# Refining a nanobody against 15-hydroxyprostaglandin dehydrogenase

The surface this nanobody covers on 15-hydroxyprostaglandin dehydrogenase [NAD(+)] from Pterygota is rich in loops. It combines hydrophobic patches with acidic, basic and hydrogen-bonding side chains.

Target sequence: MELENKVALVTGGATGLGRAICEQLLKHGAKVLICDLNEDAERKAVEELGELYGNRIVCYTCDVTDCLDFEEAFEYITCKFLGVDIVINNAKVMNDNFWELEVDVNLNGVIRGTLLAQKFMAKQQGNRGGVVVNIASSASIQPQISTPIYTATMHGIIGLTKACGDPFHYKNSNVRVFAYCPGPIEKPSEERTRGRGLPAYDEAREMDKAVPRQK

Starting nanobody (VHH): QVQLVETGGGLVQPGGSLRLSCTASGFNLSKYIANWVRQAPGKGLEWLSGILPKKDQISYADSVKGRFTISRDNAKNTLYLQMNSLQPDDTAVYFCARENLYPLFDDDPGTDYWGQGTQVTVSS

Co-folded model of the target and the binder:
Amino acid sequence: MELENKVALVTGGATGLGRAICEQLLKHGAKVLICDLNEDAERKAVEELGELYGNRIVCYTCDVTDCLDFEEAFEYITCKFLGVDIVINNAKVMNDNFWELEVDVNLNGVIRGTLLAQKFMAKQQGNRGGVVVNIASSASIQPQISTPIYTATMHGIIGLTKACGDPFHYKNSNVRVFAYCPGPIEKPSEERTRGRGLPAYDEAREMDKAVPRQK
Amino acid sequence: QVQLVETGGGLVQPGGSLRLSCTASGFNLSKYIANWVRQAPGKGLEWLSGILPKKDQISYADSVKGRFTISRDNAKNTLYLQMNSLQPDDTAVYFCARENLYPLFDDDPGTDYWGQGTQVTVSS
Repeated sequence: MELENKVALVTGGATGLGRAICEQLLKHGAKVLICDLNEDAERKAVEELGELYGNRIVCYTCDVTDCLDFEEAFEYITCKFLGVDIVINNAKVMNDNFWELEVDVNLNGVIRGTLLAQKFMAKQQGNRGGVVVNIASSASIQPQISTPIYTATMHGIIGLTKACGDPFHYKNSNVRVFAYCPGPIEKPSEERTRGRGLPAYDEAREMDKAVPRQK
Repeated sequence: QVQLVETGGGLVQPGGSLRLSCTASGFNLSKYIANWVRQAPGKGLEWLSGILPKKDQISYADSVKGRFTISRDNAKNTLYLQMNSLQPDDTAVYFCARENLYPLFDDDPGTDYWGQGTQVTVSS
């Protein structure tokens, strides 16, 4: 499907899966705003993608746990690209040692992004409708026993998405809401952490890898 | 170039106190999760405490809660660990570690750089 001149906002878009989503959106003709907390990663992503896609890729440093900061990102993209058609709620944290932040990013951040998307995209607000994609995880289906609170937040995204995506809400707003649950991604962890990590750090990661994972 | 340097280790008697420092260079420590981790002789790594970027949110392992205090001085780009009521089983090499808030992959813990460590020995 071609996304010619559609405008997308992607949280957590500077690295990893978020960066890959931004690149696919650009490849199909979209204009993309990266919203990420890491200013340096954002700048690097815009520079690299901008070599191929020019002014179609921009960034705005955004903390999804800060309601004002997040709304400012929507205001920015609306002014820059004259509206918003696609919102990808992808920013996430997996660290149960900081479970309150984890809940605030993974669940509350997706709630904020979904509600803001409806505010800025809904037809009853004078806007053109659109799509919200809430990025969850295979942990929404197969619990990760080493990170039970992360797992809870991933299940929460599914519940939110099912309710907000009901035809009752779509009929009034012309905003579709659905979830995407990526499975475990083959990671270059050995190459990425070789020479920087200690042996026991690798052991902890190996314990989590032993948990059965969905394809 | 990214560098983390721990200092402040040494020999201390049981019940004593030490303050560890970790000075960061080549990056802004306040933009990362900053952690203290230790490795006792013949044991695996034990996470002790971490401090979040932006917020004053701190977490401690149960084994050190109430005895250890983590703090960060953004002006000096330095992480601290105040260790009180030290006991012989606190003997270990203590490391500071940088952790990305948003990991690259769904199951990646995000820790990408460690210091060299500083030895703490608790002995009479």

Numbering is sequential along each chain and follows no antibody scheme. At the start, the binder's CDR1 and CDR2 gather around target F98, while its long CDR3 reaches target L37, S137, K187 and Y201. All structures and binding changes here come from computation, not from laboratory measurement. Each variant is built on the incumbent, the best design so far, and compared with it.

## 1. Positions 108 and 110

This variant changes D to S at position 108 and G to P at position 110, both in CDR3. D108 grazes target M94 and R192, and G110 grazes R192.

With these replacements in place, the binder is predicted to underperform the incumbent. It cannot be placed reliably on the target, so its contacts offer no explanation. Proline may forbid a backbone shape that glycine allows.

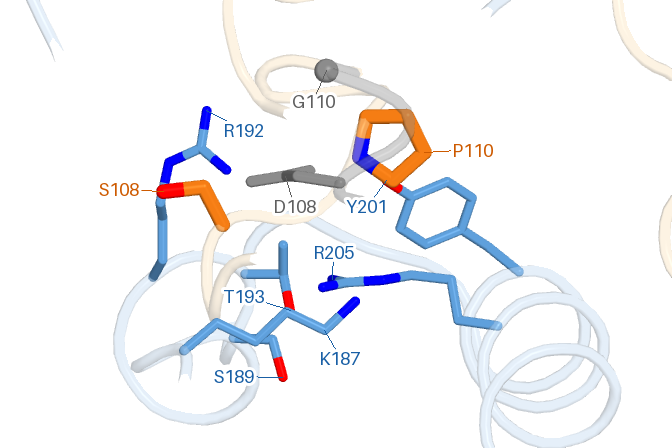
D108S and G110P laid onto the earlier pose near target K187, R192 and Y201, with old side chains gray, new ones orange and target residues blue. Dashes in these pictures mark polar contacts in a single prediction; the text goes by what most predictions agree on, which may be fewer bonds.

## 2. Positions 104 and 105

CDR3 takes L to G at position 104 and F to A at position 105. L104 rests against target T15 and R192, and F105 against target I185, K187 and P188.

This binder is expected to grip the target about as well as the incumbent, which stays. The pose shifts, both small residues skim target G16, and binder W47 gains contact with target F98. The large side chains seem dispensable, perhaps because the shift compensates.

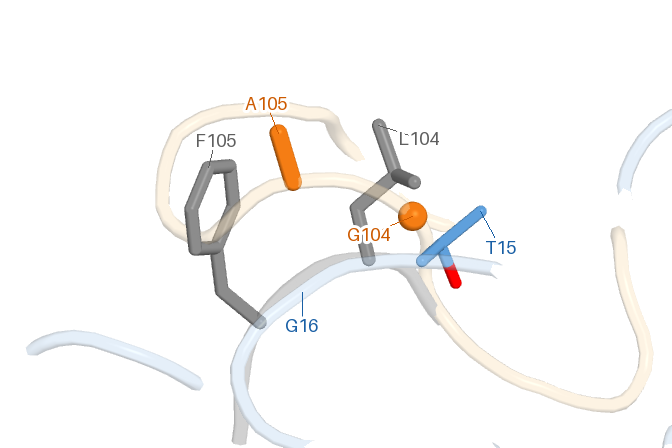
L104G and F105A near target T15 and G16, with the old binder laid onto the new pose.

## 3. Positions 99 and 109

The CDR3 replacements are E to D at position 99 and P to G at position 109. E99 hydrogen-bonds to target N95, and P109 lies against target Y201 and R205.

Calculations indicate that the pair disfavors complex formation. No dependable pose emerges. Aspartate may be too short for the hydrogen bond, or glycine may loosen the loop.

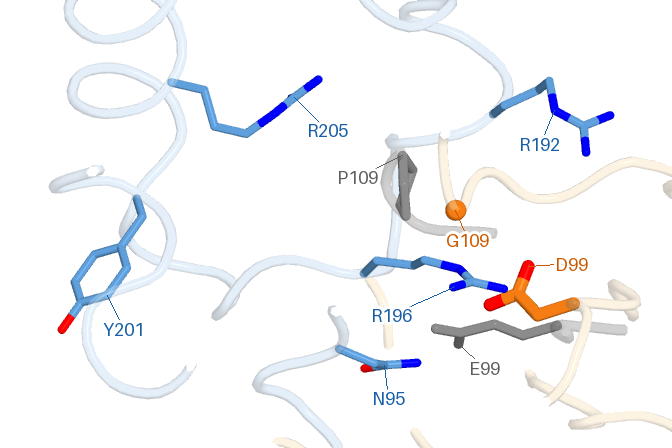
E99D and P109G with target N95, Y201 and R205.

## 4. Positions 103 and 106

CDR3 changes P to A at position 103 and D to E at position 106. P103 brushes target K92, while D106 hydrogen-bonds to target S137 and Y150.

In predicted binding, this variant is improved, and it becomes the incumbent. In a shifted pose, A103 forms a backbone-to-backbone hydrogen bond with target K92. E106 hydrogen-bonds to target S137, S138 and Q144 and lies against G183 and P184. Binder Y32 also bonds to target N38, and binder Y102 gains target G12 and D36. Alanine supplies the backbone NH that proline lacks, and glutamate reaches farther than aspartate, so either could contribute.

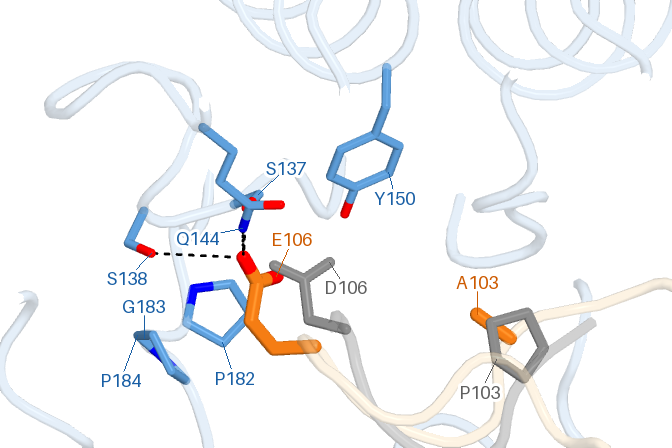
P103A and D106E with target S137, S138, Q144, Y150 and P184.

## 5. Positions 50 and 109

This variant combines G to F at position 50, in CDR2, with P to D at position 109. G50 lightly touches target F98, and P109 now sits against target M94 and R196.

With both in place, the modelled binder falls far short of the incumbent, and its placement is uncertain. Phenylalanine may not fit where glycine sits, and aspartate gives up proline's rigidity and nonpolar surface.

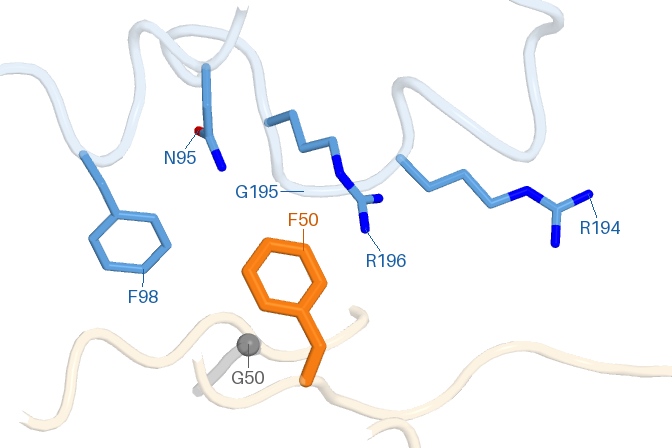
G50F with target N95, F98 and R194.

## 6. Positions 50 and 105

Here the replacements are G to L at position 50 and F to L at position 105. G50 borders target F98, while F105 now leans on target G16, L17 and I185.

This binder is predicted to grip the target far worse, and it has no trustworthy pose. Since variant 2 tolerates losing the ring at 105, suspicion falls on the added bulk at 50.

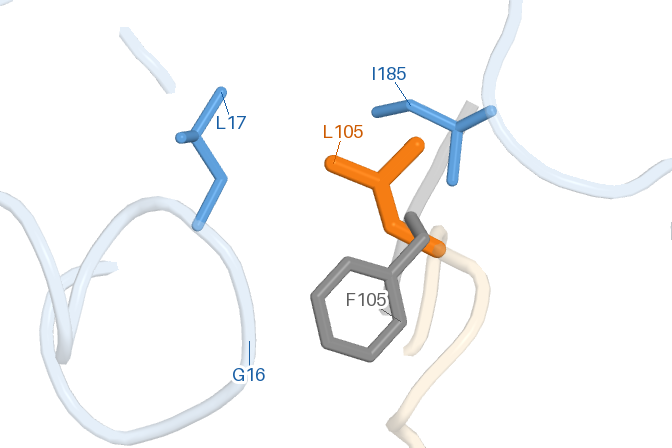
F105L with target G16, L17 and I185.

## 7. Positions 52 and 105

CDR2 takes L to E at position 52, alongside F to A at position 105. L52 contacts target F98 and L101, and F105 contacts target G16, L17 and I185.

Calculations indicate that the pair favors complex formation, so both are carried forward. As the pose shifts, E52 stays against target F98 and the A105 backbone hydrogen-bonds to target R192. Binder I33 settles onto target F98 and L101, and binder K54 bonds to target T65, though some contacts go, including binder Y32's bond to target N38. Trimming hydrophobic bulk may let the loops seat better, but neither replacement can take sole credit.

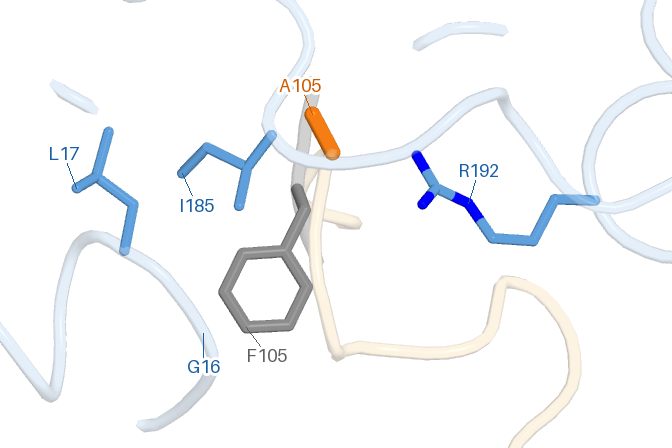
F105A with target G16, L17, I185 and R192.

## 8. Positions 102 and 108

CDR3 changes Y to M at position 102 and D to L at position 108. Y102 nestles among target G12, D36, L37, V64, A91 and V105 and hydrogen-bonds to the V64 backbone. D108 only skims target T15, G16 and R192.

Predicted binding is impaired. M102 keeps only target D36 and A91, L108 grazes target G16, and binder N100 loses its hydrogen bond to target N38. Lacking a ring and a hydroxyl, methionine probably suits the pocket less well.

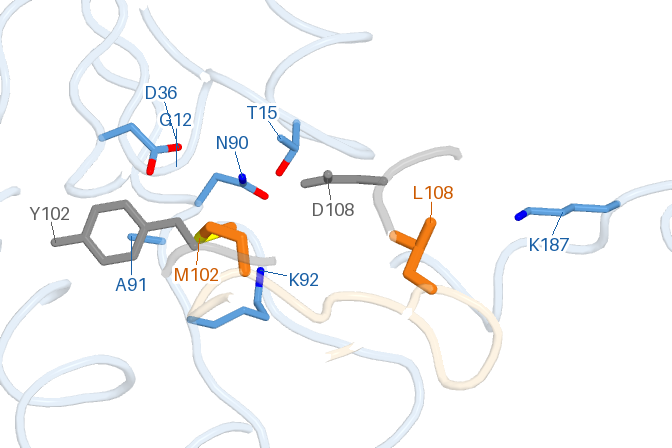
Y102M and D108L with target G12, T15, D36 and A91.

## 9. Positions 98 and 102

This variant pairs R to Y at position 98, in CDR3, with Y to M at position 102. R98 forms a salt bridge with target D40 and a hydrogen bond with target N38. Y102 occupies its pocket beside target V64.

With these in place, the binder is expected to trail the incumbent by a wide margin. Y98 finds no stable partner. M102 retains much of the pocket but not the hydrogen bond. Binder N100 and D112 lose their bonds to target N38, and D112 instead pairs with target R192 and R196. Losing the arginine plausibly adds to the cost of methionine.

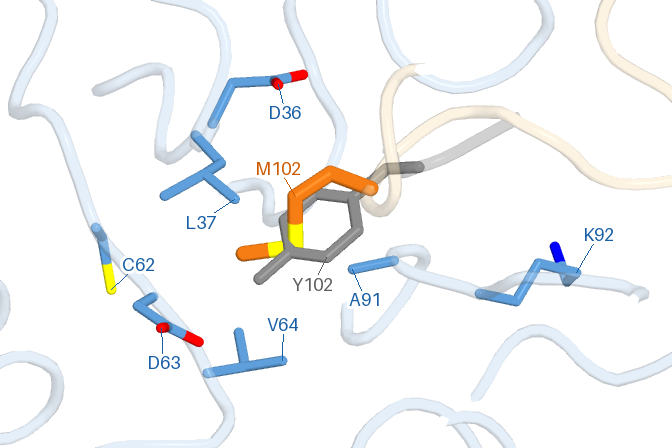
Y102M with target D36, L37, D63, V64 and A91.

## 10. Positions 52 and 58

CDR2 changes E to N at position 52 and I to L at position 58. E52 rests on target F98, which I58 just brushes.

This binder is computed to grip the target worse. N52 touches target F98 and L101, L58 remains peripheral, and binder Q57 gains target F98. These added contacts do not explain the decline.

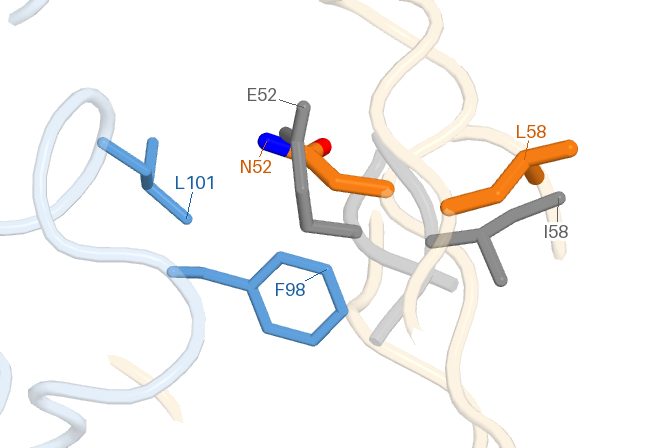
E52N and I58L with target F98 and L101.

## 11. Positions 52 and 53

CDR2 takes E to L at position 52, restoring the starting residue, and P to V at position 53. E52 lies on target F98, and P53 grazes target L101.

Calculations indicate that these replacements disfavor the complex. L52 contacts target F98 and L101, while V53 has no lasting contact. Binder K55 gains a salt bridge to target D104, but binder K54 loses its bond to target T65. Glutamate may be preferable at 52, or proline may hold CDR2 in shape.

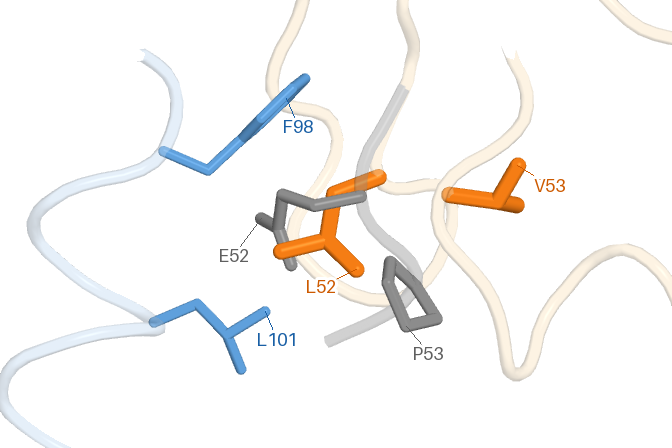
E52L and P53V with target F98 and L101.

## 12. Positions 50 and 101

The replacements are G to V at position 50 and L to E at position 101, in CDR3. G50 skims target F98, and binder L101 lightly touches target L37, K92 and V93.

Predicted binding is severely impaired, with no reliable pose. Crowding at 50 is again plausible, as is a penalty for putting a charge beside hydrophobic side chains.

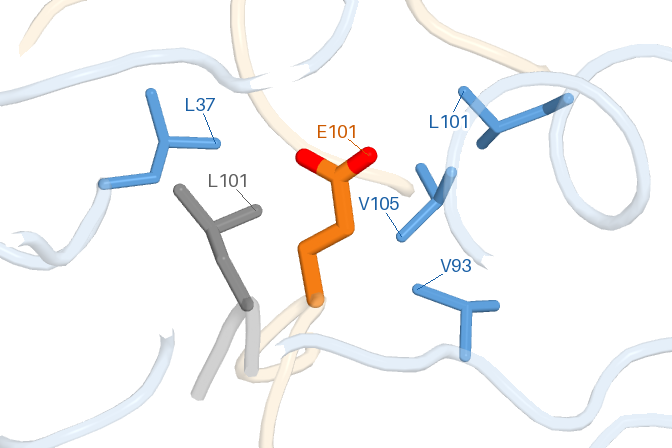
Binder L101E with target L37, V93, L101 and V105.

## 13. Positions 54 and 108

This variant changes K to N at position 54, in CDR2, and D to N at position 108. K54 makes a salt bridge with target D63 and a hydrogen bond with target T65. D108 brushes target T15, G16 and R192.

With both in place, the modelled binder underperforms the incumbent. N54 holds no consistent contact, and N108 grazes target K187. The likeliest cause is that asparagine at 54 lacks lysine's charge and reach.

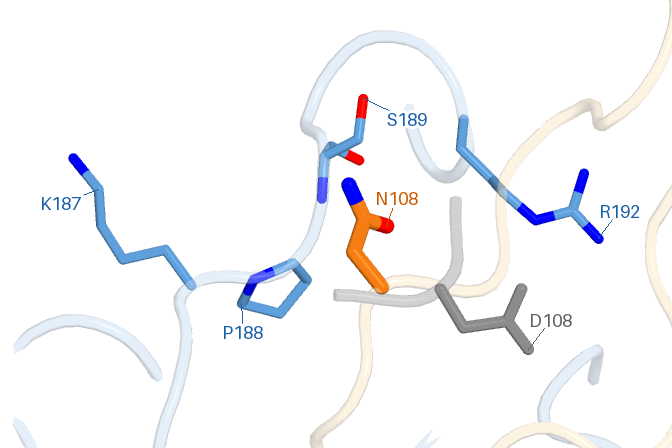
D108N near target K187, P188, S189 and R192, with the old binder laid onto the new pose.

## 14. Positions 59 and 102

CDR2 takes S to H at position 59, together with Y to M at position 102. S59 sits against target F98, and Y102 bonds to the target V64 backbone within its pocket.

This binder is predicted to hold the target far less well. H59 contacts target N97 and F98 and hydrogen-bonds to the N97 backbone, while M102 keeps only target D36, L37 and A91. Binder Y32 moves from target N38 to L37. As in every variant with M102, binder N100 loses its bond to target N38, suggesting that the tyrosine also positions its neighbors.

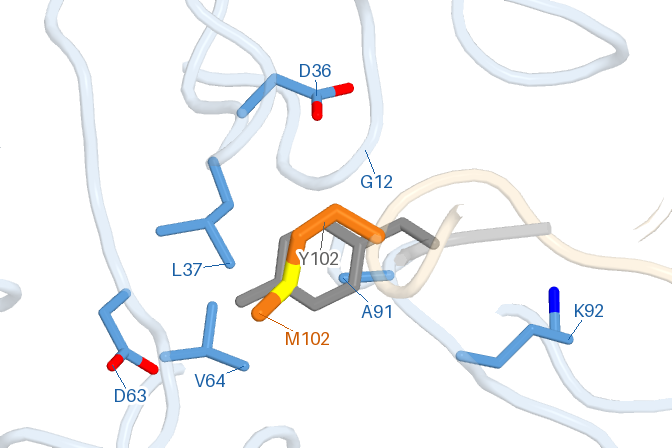
Y102M with target G12, D36, L37, V64 and A91.

## 15. Positions 32 and 53

CDR1 changes Y to H at position 32, alongside P to V at position 53. Y32 leans on target N38, and P53 just reaches target L101.

Calculations indicate that the pair disfavors complex formation. H32 still meets target N38, and V53 now rests on target L101, so the contacts leave the result unexplained. The proline is also lost in variant 11, which hints at a role in loop shape.

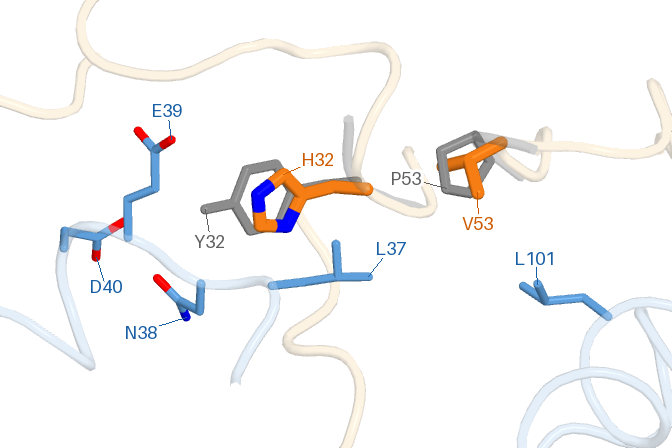
Y32H and P53V with target L37, N38 and L101.

## 16. Positions 104 and 108

CDR3 takes L to I at position 104 and D to L at position 108. L104 now has no persistent target contact, and D108 skims target T15, G16 and R192.

Predicted binding is essentially unchanged, and the incumbent stays. I104 settles against target K92 and M94, while L108 brushes target T193. Either the extra packing is worth little or the replacements offset each other.

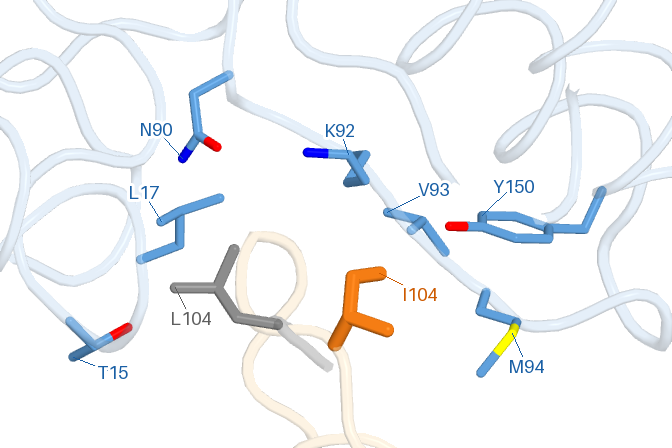
L104I with target K92, V93 and M94.

## 17. Positions 32 and 104

The replacements are Y to F at position 32 and L to G at position 104. Y32 lies against target N38, while L104 lacks a stable partner.

With these in place, the binder is predicted to outbind the incumbent, and it takes over. The pose shifts, F32 keeps target N38, G104 grazes target K92, and binder N100 gains packing against target N38. The hydroxyl at 32 seems unnecessary, and glycine may help CDR3 settle, although the pairing with G104 in variant 2 brings no gain.

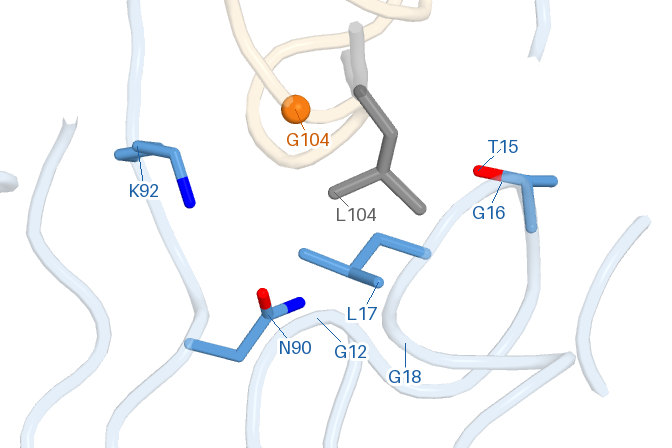
L104G with target T15, G16, L17 and K92.

## 18. Positions 50 and 57

CDR2 changes G to N at position 50 and Q to N at position 57. G50 lightly touches target F98, and Q57 hydrogen-bonds to target E100.

This binder is expected to grip the target far worse. Both asparagines lie against target F98 in a shifted pose, without the bond to target E100. Binder W47 trades target N97 for R194, binder S59 leaves target F98, and binder E99 loses target N95. A side chain at 50 may push this face out of register, which would fit every variant tried there.

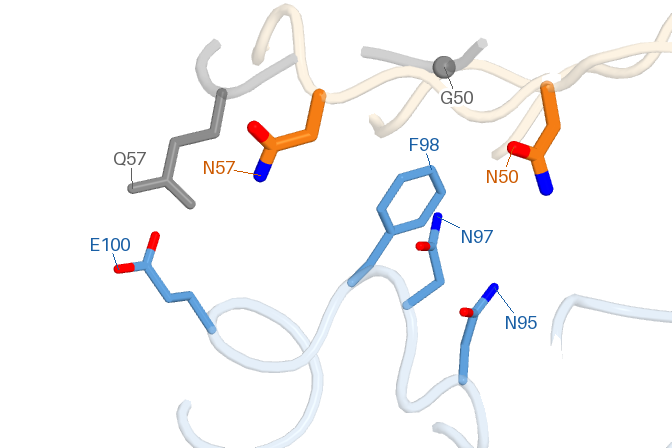
G50N and Q57N with target N95, N97, F98 and E100.

## What this target wants from a binder

The best design is variant 17, which carries Y32F, L52E, P103A, L104G, F105A and D106E. It is predicted to bind far better than the starting nanobody, with moderate confidence in the modelled interface.

Final sequence: QVQLVETGGGLVQPGGSLRLSCTASGFNLSKFIANWVRQAPGKGLEWLSGIEPKKDQISYADSVKGRFTISRDNAKNTLYLQMNSLQPDDTAVYFCARENLYAGAEDDPGTDYWGQGTQVTVSS

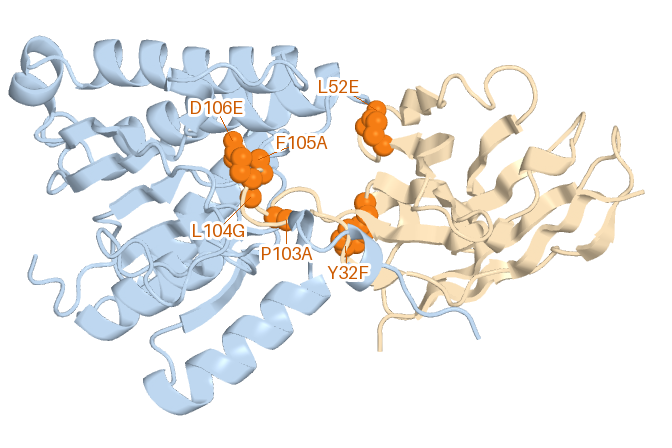
The final complex, with the target pale blue, the binder pale orange and side chains that differ from the start as orange spheres.

Because the replacements come in pairs, preferences at single positions are inferences. In CDR3, the predictions favor tyrosine at 102, filling the pocket around target L37, V64 and A91, and glutamate at 106, reaching the hydroxyls of target S137 and Y150. Small residues suit positions 103 to 105 between them. They also favor positive side chains at binder 54 and 98, opposite target D63 and D40, and hydrogen-bonding ones at 57, 99 and 100, opposite target E100, N95 and N38. Phenylalanine at 32 serves against target N38, while binder I33, E52 and S59 surround target F98.

The predictions argue against any of the tested side chains in place of binder G50, against methionine at 102, and against giving up the charges at 54 and 98. More tentatively, they favor keeping the prolines at 53 and 109.